# A minibinder against a helical face of hemerythrin

The chemical problem at this site on Alkaliphilus hemerythrin was to cover exposed hydrophobic side chains while accommodating the lysines and acidic residues around them. The starting binder was a 73-residue helical miniprotein. All structures and binding effects here were computed, and none was measured.

Target: MLQWSQSFETGIVDVDKQHQHLVSLLNELNEEVLLQLQYDNYDKIMAILLDLREYTEEHFSIEEKLMKDAMERIIEEDKLAEFWSYFKNHKKQHFEFIGKIKVIFDKDIDEQQEDISIELVAFLMDWLKGHILNIDQKLPLYLNS

Starting binder: SNANLPSDDELRVLRRIMGRLVRLLGSPDLRWYFDRFKRAAAAGDKERARISAVTHLRLSRFVAAENEAERQQ

The two are predicted to dock like this:
Amino acid sequence: MLQWSQSFETGIVDVDKQHQHLVSLLNELNEEVLLQLQYDNYDKIMAILLDLREYTEEHFSIEEKLMKDAMERIIEEDKLAEFWSYFKNHKKQHFEFIGKIKVIFDKDIDEQQEDISIELVAFLMDWLKGHILNIDQKLPLYLNS
Amino acid sequence: SNANLPSDDELRVLRRIMGRLVRLLGSPDLRWYFDRFKRAAAAGDKERARISAVTHLRLSRFVAAENEAERQQ
């Protein structure tokens, strides 16, 4: 279970609010996956995963637009090159996360329904924590002029 | 900002250059700035059009260098 802490804060209000909501969705998913031992709750788990996918896609789109807008404000060529490299790496991580979620939904479409494992949820939580702490923390360096 | 706004002729030249670079380099990010330029130019916002065009051209050099490095691996 992820607990929000001050170390997660980027200082960008909308990004921090969106990160808090993502943490909330992953914690809800974790709780529901634990209940699989007692109840057939596949449809509820998939509904939480759908909310997570949709919110994540919107959140990543917002971050990427913020960065694309900020490219136009960078005067120094060395800083622009650095920001471009950061931006490409940032988008690559976004693509990889969405890909992990997509596999689950591809299996559902193919009627290969499988229980959602605790290990998958732990992976998603660890990924989000690492992304926020190691990648998103650098956003203010580029978005603030 | 730059006080010298591009003329309509300069905007046409910029549009041609950017279109060729998007086709040559294949970058969705360069396409994004090209589309932003086109929207600004259609709205008559020449300052925003210039900013998007300049950004496109600066980033196109990074994309070109990356594509060249990948071909040499």
């Amino acid at each position: 279970m992820l607990q929000w802490s001050q170390s997660f804060e980027t200082g960008i209000v909308d990004v921090d609010k969106q990160h808090q909501h993502l943490v909330s969705l992953l914690n809800e998913l974790n709780e529901e996956v634990l209940l699989q031992l007692q109840y057939d709750n596949y449809d509820k788990i998939m509904a939480i995963l759908l909310d997570l996918r949709e919110y994540t896609e919107e959140h990543f789109s917002i971050e990427e637009k913020l960065m694309k807008d900020a490219m136009e404000r960078i005067i120094e060529e060395d800083k622009l090159a650095e920001f471009w490299s950061y931006f490409k790496n940032h988008k690559k991580q976004h693509f990889e996360f969405i890909g992990k979620i997509k596999v689950i939904f591809d299996k559902d479409i193919d009627e290969q329904q499988e229980d959602i494992s605790i290990e998958l949820v732990a992976f998603l939580m660890d990924w989000l924590k690492g992304h926020i702490l190691n990648i998103d923390q650098k956003l203010p360096l580029y978005l603030n002029s | 900002s730059n006080a010298n706004l591009p003329s309509d002729d300069e905007l046409r030249v910029l549009r041609r250059i950017m279109g060729r670079l998007v086709r040559l380099l294949g970058s969705p990010d360069l396409r994004w700035y090209f589309d932003r330029f086109k929207r600004a130019a259609a709205a008559g916002d020449k300052e925003r059009a210039r900013i998007s065009a300049v950004t496109h051209l600066r980033l196109s050099r990074f994309v070109a260098a990356e594509n060249e490095a990948e071909r040499q691996q």

## Along the binder's helices

Trial 1 changed I to E at position 51, L to F at 59, F to V at 62 and E to R at 66. This variant was a drop, predicted to bind far worse. These helix 3 residues had touched the target's E72, L80, A81, W84 and K88. No reliable pose emerged, and no single mutation could be blamed.

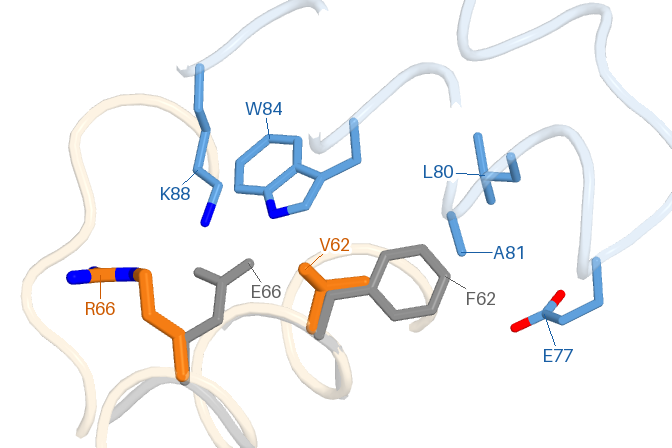
F to V at 62 and E to R at 66, overlaid on the earlier pose near target L80, W84 and K88, with old side chains gray, new ones orange and target residues blue. The close-ups each come from a single predicted structure, whose polar contacts are dashed; the description keeps to bonds found in a majority of the models.

Trial 2 changed R to M at position 15, R to P at 23, D to N at 35 and R to E at 36. The way I saw it, this was a predicted gain, and it became the working design. The first three positions had no lasting target contact before or after. Binder R36 had formed salt bridges with target D69 and E72, though close to the like-charged K65, whereas E36 held nothing steadily. Binder W32 gained contact with K65, while Y33 and S52 lost E72. The contacts did not explain the gain.

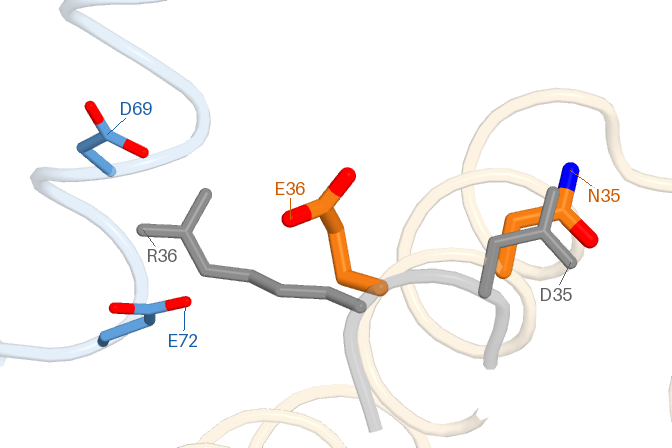
R to E at 36 and D to N at 35, with target D69 and E72.

## The target's loop and the helix before it

Trial 3 changed R to A at position 58, which greatly decreased predicted affinity. This helix 3 arginine had hydrogen-bonded to the backbone of target loop residues I74 and I75, paired with E77 and lain against L80. Alanine offered neither reach nor charge, and the complex could not be placed with confidence.

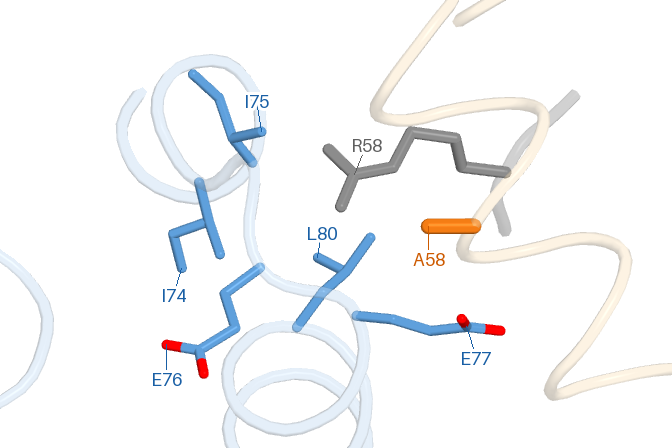
R to A at 58, beside target I74, I75, E77 and L80.

Trial 4 changed R to H at position 58 and was expected to weaken the complex greatly. Histidine still touched L80 but lost the loop hydrogen bonds and the E77 salt bridge. Binder Y33 and S52 regained E72, while Y33 and T55 lost M71 and W32 lost K65. I inferred that the site needed arginine's long, charged hydrogen-bond donor.

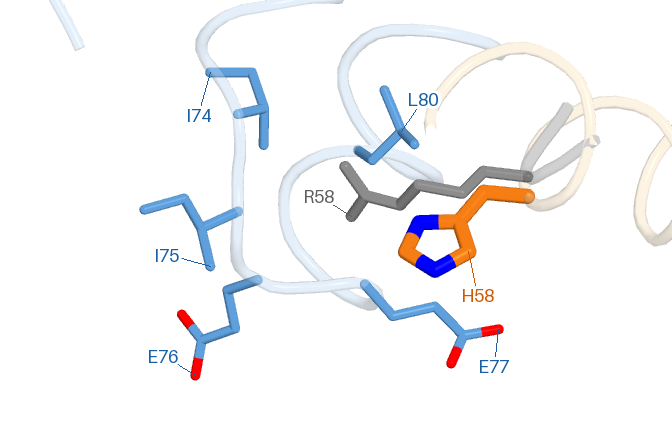
R to H at 58, beside target I74, I75, E77 and L80.

Following Y to F at position 33 in trial 5, the complex showed impaired predicted binding. The helix 2 ring still covered target K68 and M71 and now touched E72, and binder L59 reached M71. The hydrogen bond to the K68 backbone disappeared, however, suggesting that the hydroxyl was worth more than the added packing.

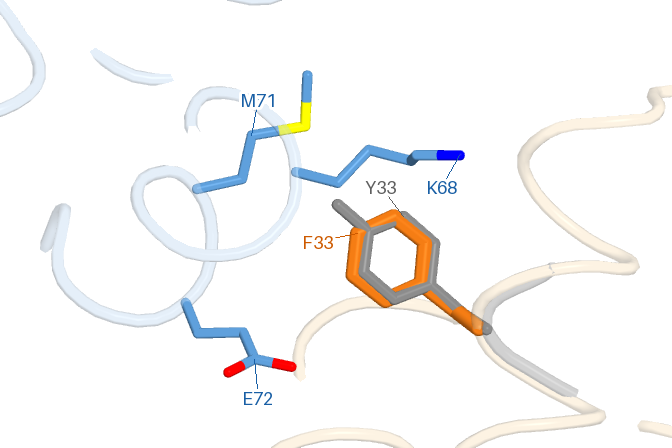
Y to F at 33, against target K68, M71 and E72.

Trial 6 changed Y to R at position 33, R to K at both 48 and 58, and F to W at 62. This variant was a drop, modelled as binding far worse, with no dependable pose. Lysine kept the charge facing target E72 and E77 but lacked arginine's broad hydrogen-bonding group. Losing the tyrosine ring or crowding target W84 could also have been responsible.

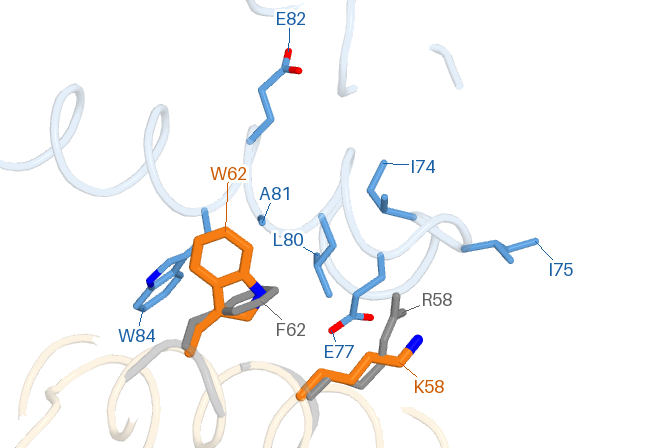
R to K at 58 and F to W at 62, overlaid on the earlier pose near target E77, L80 and W84.

## Around the target's W84

Trial 7 changed D to S at position 29, R to Y at 48, L to F at 59 and E to L at 66. I read this as a large predicted loss. The pose was uncertain, and the mutations had removed the charged partners of target K91, E72 and K88 at those positions while enlarging a side chain beside L80 and W84.

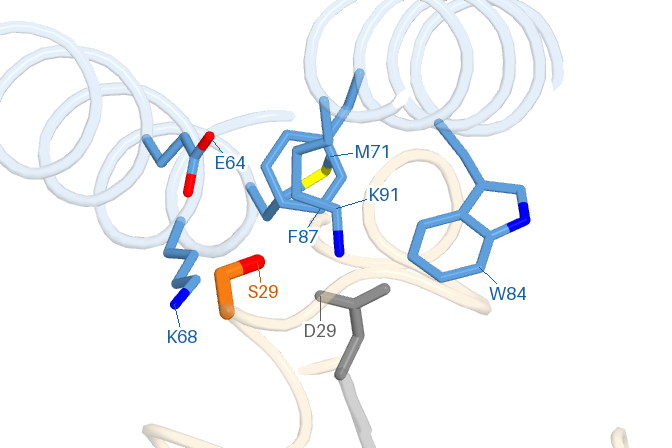
D to S at 29, overlaid on the earlier pose near target W84, F87 and K91.

In trial 8, E to A at position 66 sharply lowered computed affinity. The helix 3 glutamate had hydrogen-bonded to target W84 and formed a salt bridge with K88. Alanine could do neither, and no convincing pose remained, which pointed to the carboxylate as an anchor.

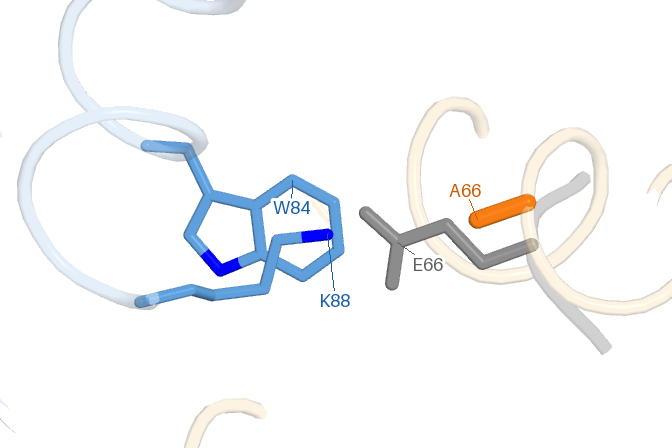
E to A at 66, near target W84 and K88.

Trial 9, E to P at position 66, was expected to leave the complex much weaker. Proline made no sustained target contact, and binder W32 lost K65. The missing carboxylate was again the likely cause, perhaps compounded by proline's poor fit in a helix.

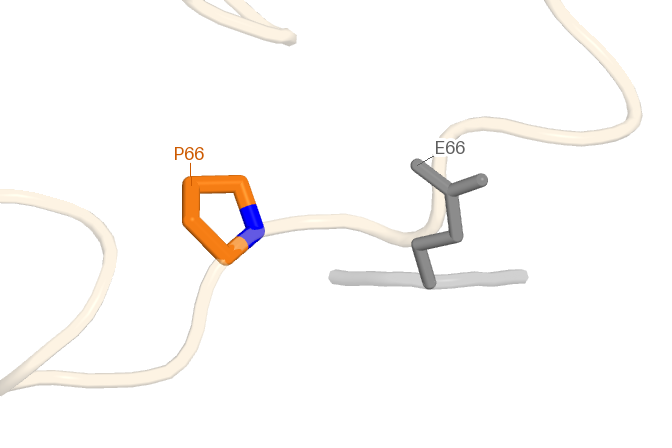
E to P at 66, with the old binder overlaid on the new pose and no target residue near enough to draw.

Following D to Y at position 29 in trial 10, predicted binding was severely impaired. The helix 2 aspartate had touched target W84 and F87 and paired with K91. Tyrosine lay against those residues and K88 too, but the salt bridge was gone, as was binder W32's contact with K65. Broader coverage apparently did not replace the charge pair.

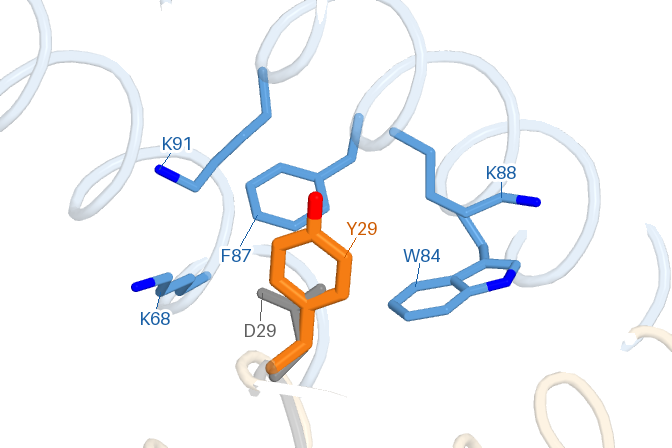
D to Y at 29, among target W84, F87, K88 and K91.

## The target's E72 and its surroundings

Trial 11 changed E to R at position 36. This variant was a keeper, predicted to bind better, and became the working design. The restored arginine bridged to target D69 and E72, which plausibly outweighed its closeness to K65. Binder Y33 and S52 recovered E72, while W32 lost K65. This suggested that trial 2 had gained despite E36, through some combination of M15, P23 and N35.

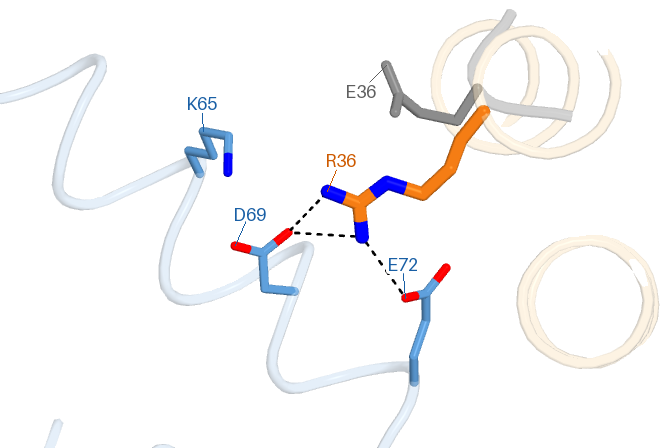
E to R at 36, with target K65, D69 and E72.

Trial 12 changed D to S at position 29, R to Y at 48, I to L at 51 and R to W at 58. I took this as a heavy predicted loss. No trustworthy pose was found. Binder I51 had touched target E72, and the other replaced residues had bridged to K91, E72 and E77, which neutral side chains could not do.

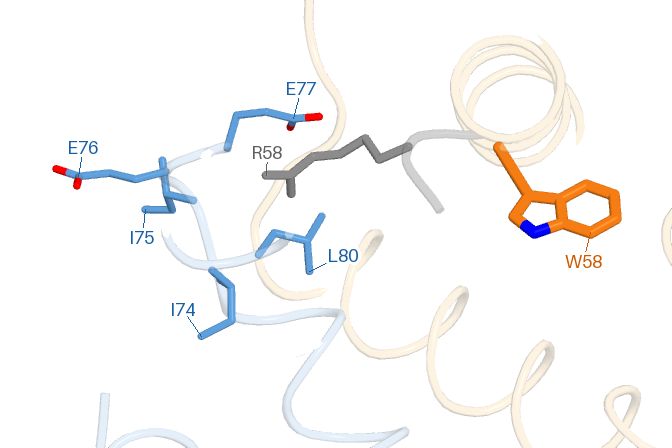
R to W at 58, overlaid on the earlier pose near target I74, I75, E77 and L80.

Trial 13 changed S to T at position 52, R to H at 61, F to L at 62 and E to K at 66, steeply decreasing modelled affinity. Binder S52 had hydrogen-bonded to target E72, R61 had grazed E77, and F62 had covered L80, A81 and W84. The pose was unresolved. A lysine facing target K88 was one suspect among several.

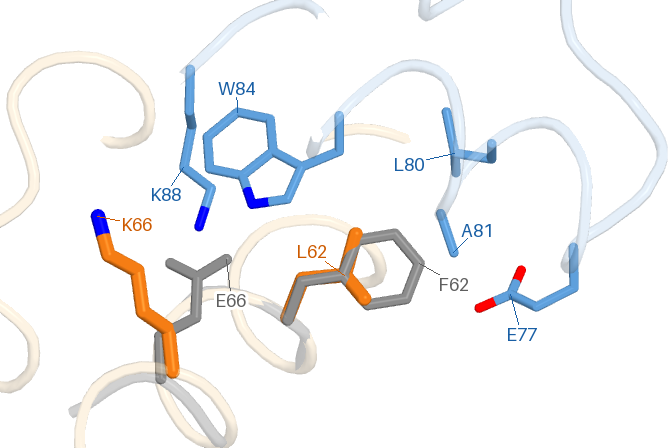
F to L at 62 and E to K at 66, overlaid on the earlier pose near target L80, W84 and K88.

## Helix 3 near the target's E77, and the wider face

Trial 14, R to G at position 61, was expected to weaken the complex greatly. The pose became unreliable, which the arginine's faint contact with target E77 did not explain. Glycine may have loosened helix 3, or the positive charge may have helped from a distance.

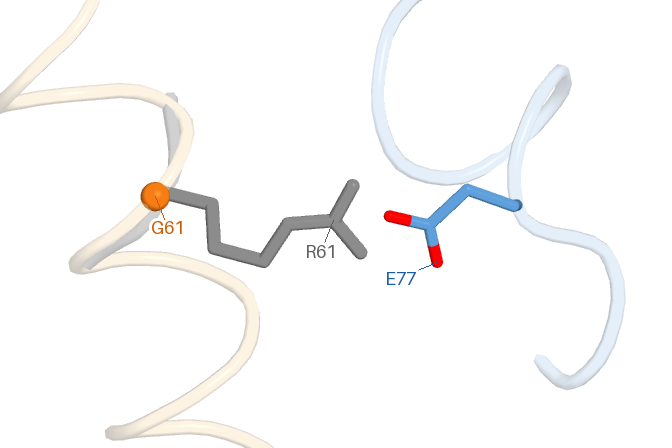
R to G at 61, near target E77.

Trial 15 changed Y to L at position 33, R to Y at 48, F to L at 62 and E to R at 66. The complex then showed far poorer predicted binding and no settled pose. The mutations removed the hydroxyl facing target K68, a charge facing E72 and a ring against W84, and reversed the charge beside K88.

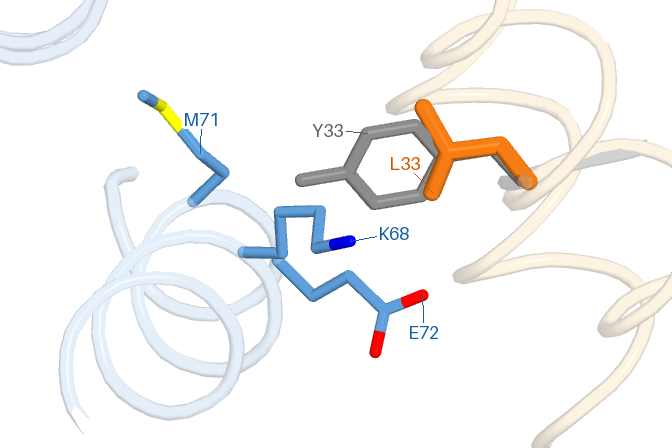
Y to L at 33, overlaid on the earlier pose near target K68, M71 and E72.

Trial 16 changed D to E at position 29, R to G at 48, S to A at 52 and R to Y at 58. This variant was a drop, computed to bind far worse, with a doubtful pose. Position 29 stayed acidic, but 48 and 52 lost the groups that had engaged target E72, and 58 lost its charge. The glutamate's own effect remained unknown.

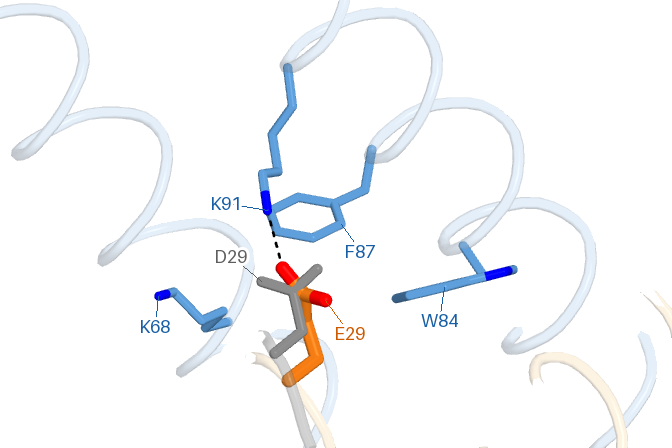
D to E at 29, near target W84, F87 and K91.

Trial 17 changed R to Y at position 48, R to Q at 58, L to Q at 59 and R to V at 61. To my eye this was a large predicted loss, without a credible pose. It stripped positive charge from opposite target E72 and E77 and made the side chain facing L80 and W84 polar. Either could have hurt.

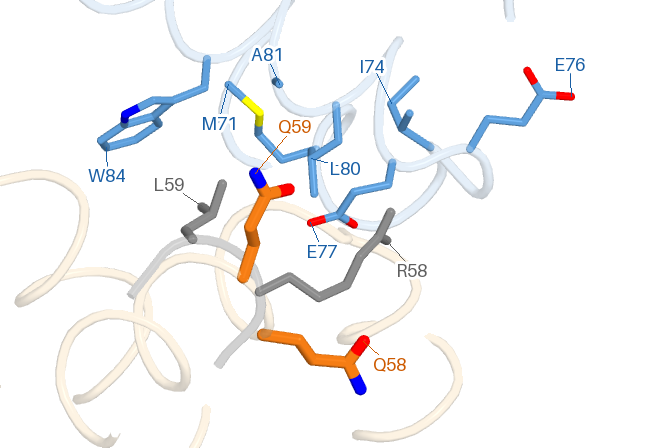
R to Q at 58 and L to Q at 59, overlaid on the earlier pose near target E77, L80 and W84.

## What the target wants

The best design came from trial 11 and carried R to M at position 15, R to P at 23 and D to N at 35. It was predicted to bind far better than the start, in a confident pose. Its contacts were nearly unchanged and did not account for the gain.

Final binder: SNANLPSDDELRVLMRIMGRLVPLLGSPDLRWYFNRFKRAAAAGDKERARISAVTHLRLSRFVAAENEAERQQ

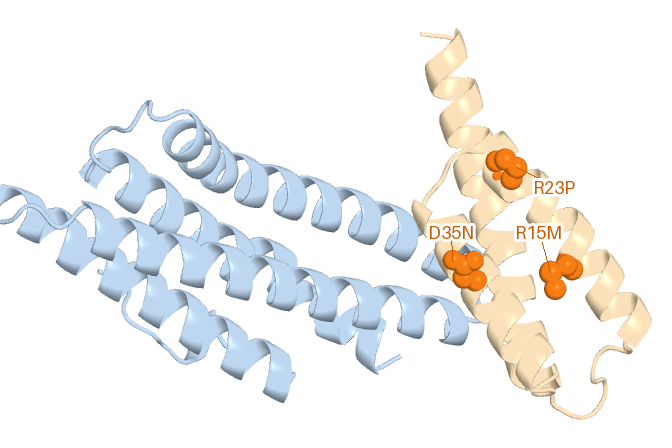
The final complex, with the target pale blue, the binder pale orange and side chains differing from the start as orange spheres.

The predictions favored hydrophobic cover surrounded by matched polar groups. Single mutations supported arginine at binder position 58 for the target's loop backbone and E77, glutamate at 66 for W84 and K88, aspartate at 29 for K91, tyrosine at 33 for the K68 backbone, and arginine at 36 for D69 and E72.

Binder L59, F62 and V63 covered the target's W84 patch, while R48, I51, S52 and T55 surrounded E72, though none was tested alone. The predictions argued against trading charge pairs or hydrogen bonds for extra packing, placing acid at 36, and putting glycine at 61 or proline at 66.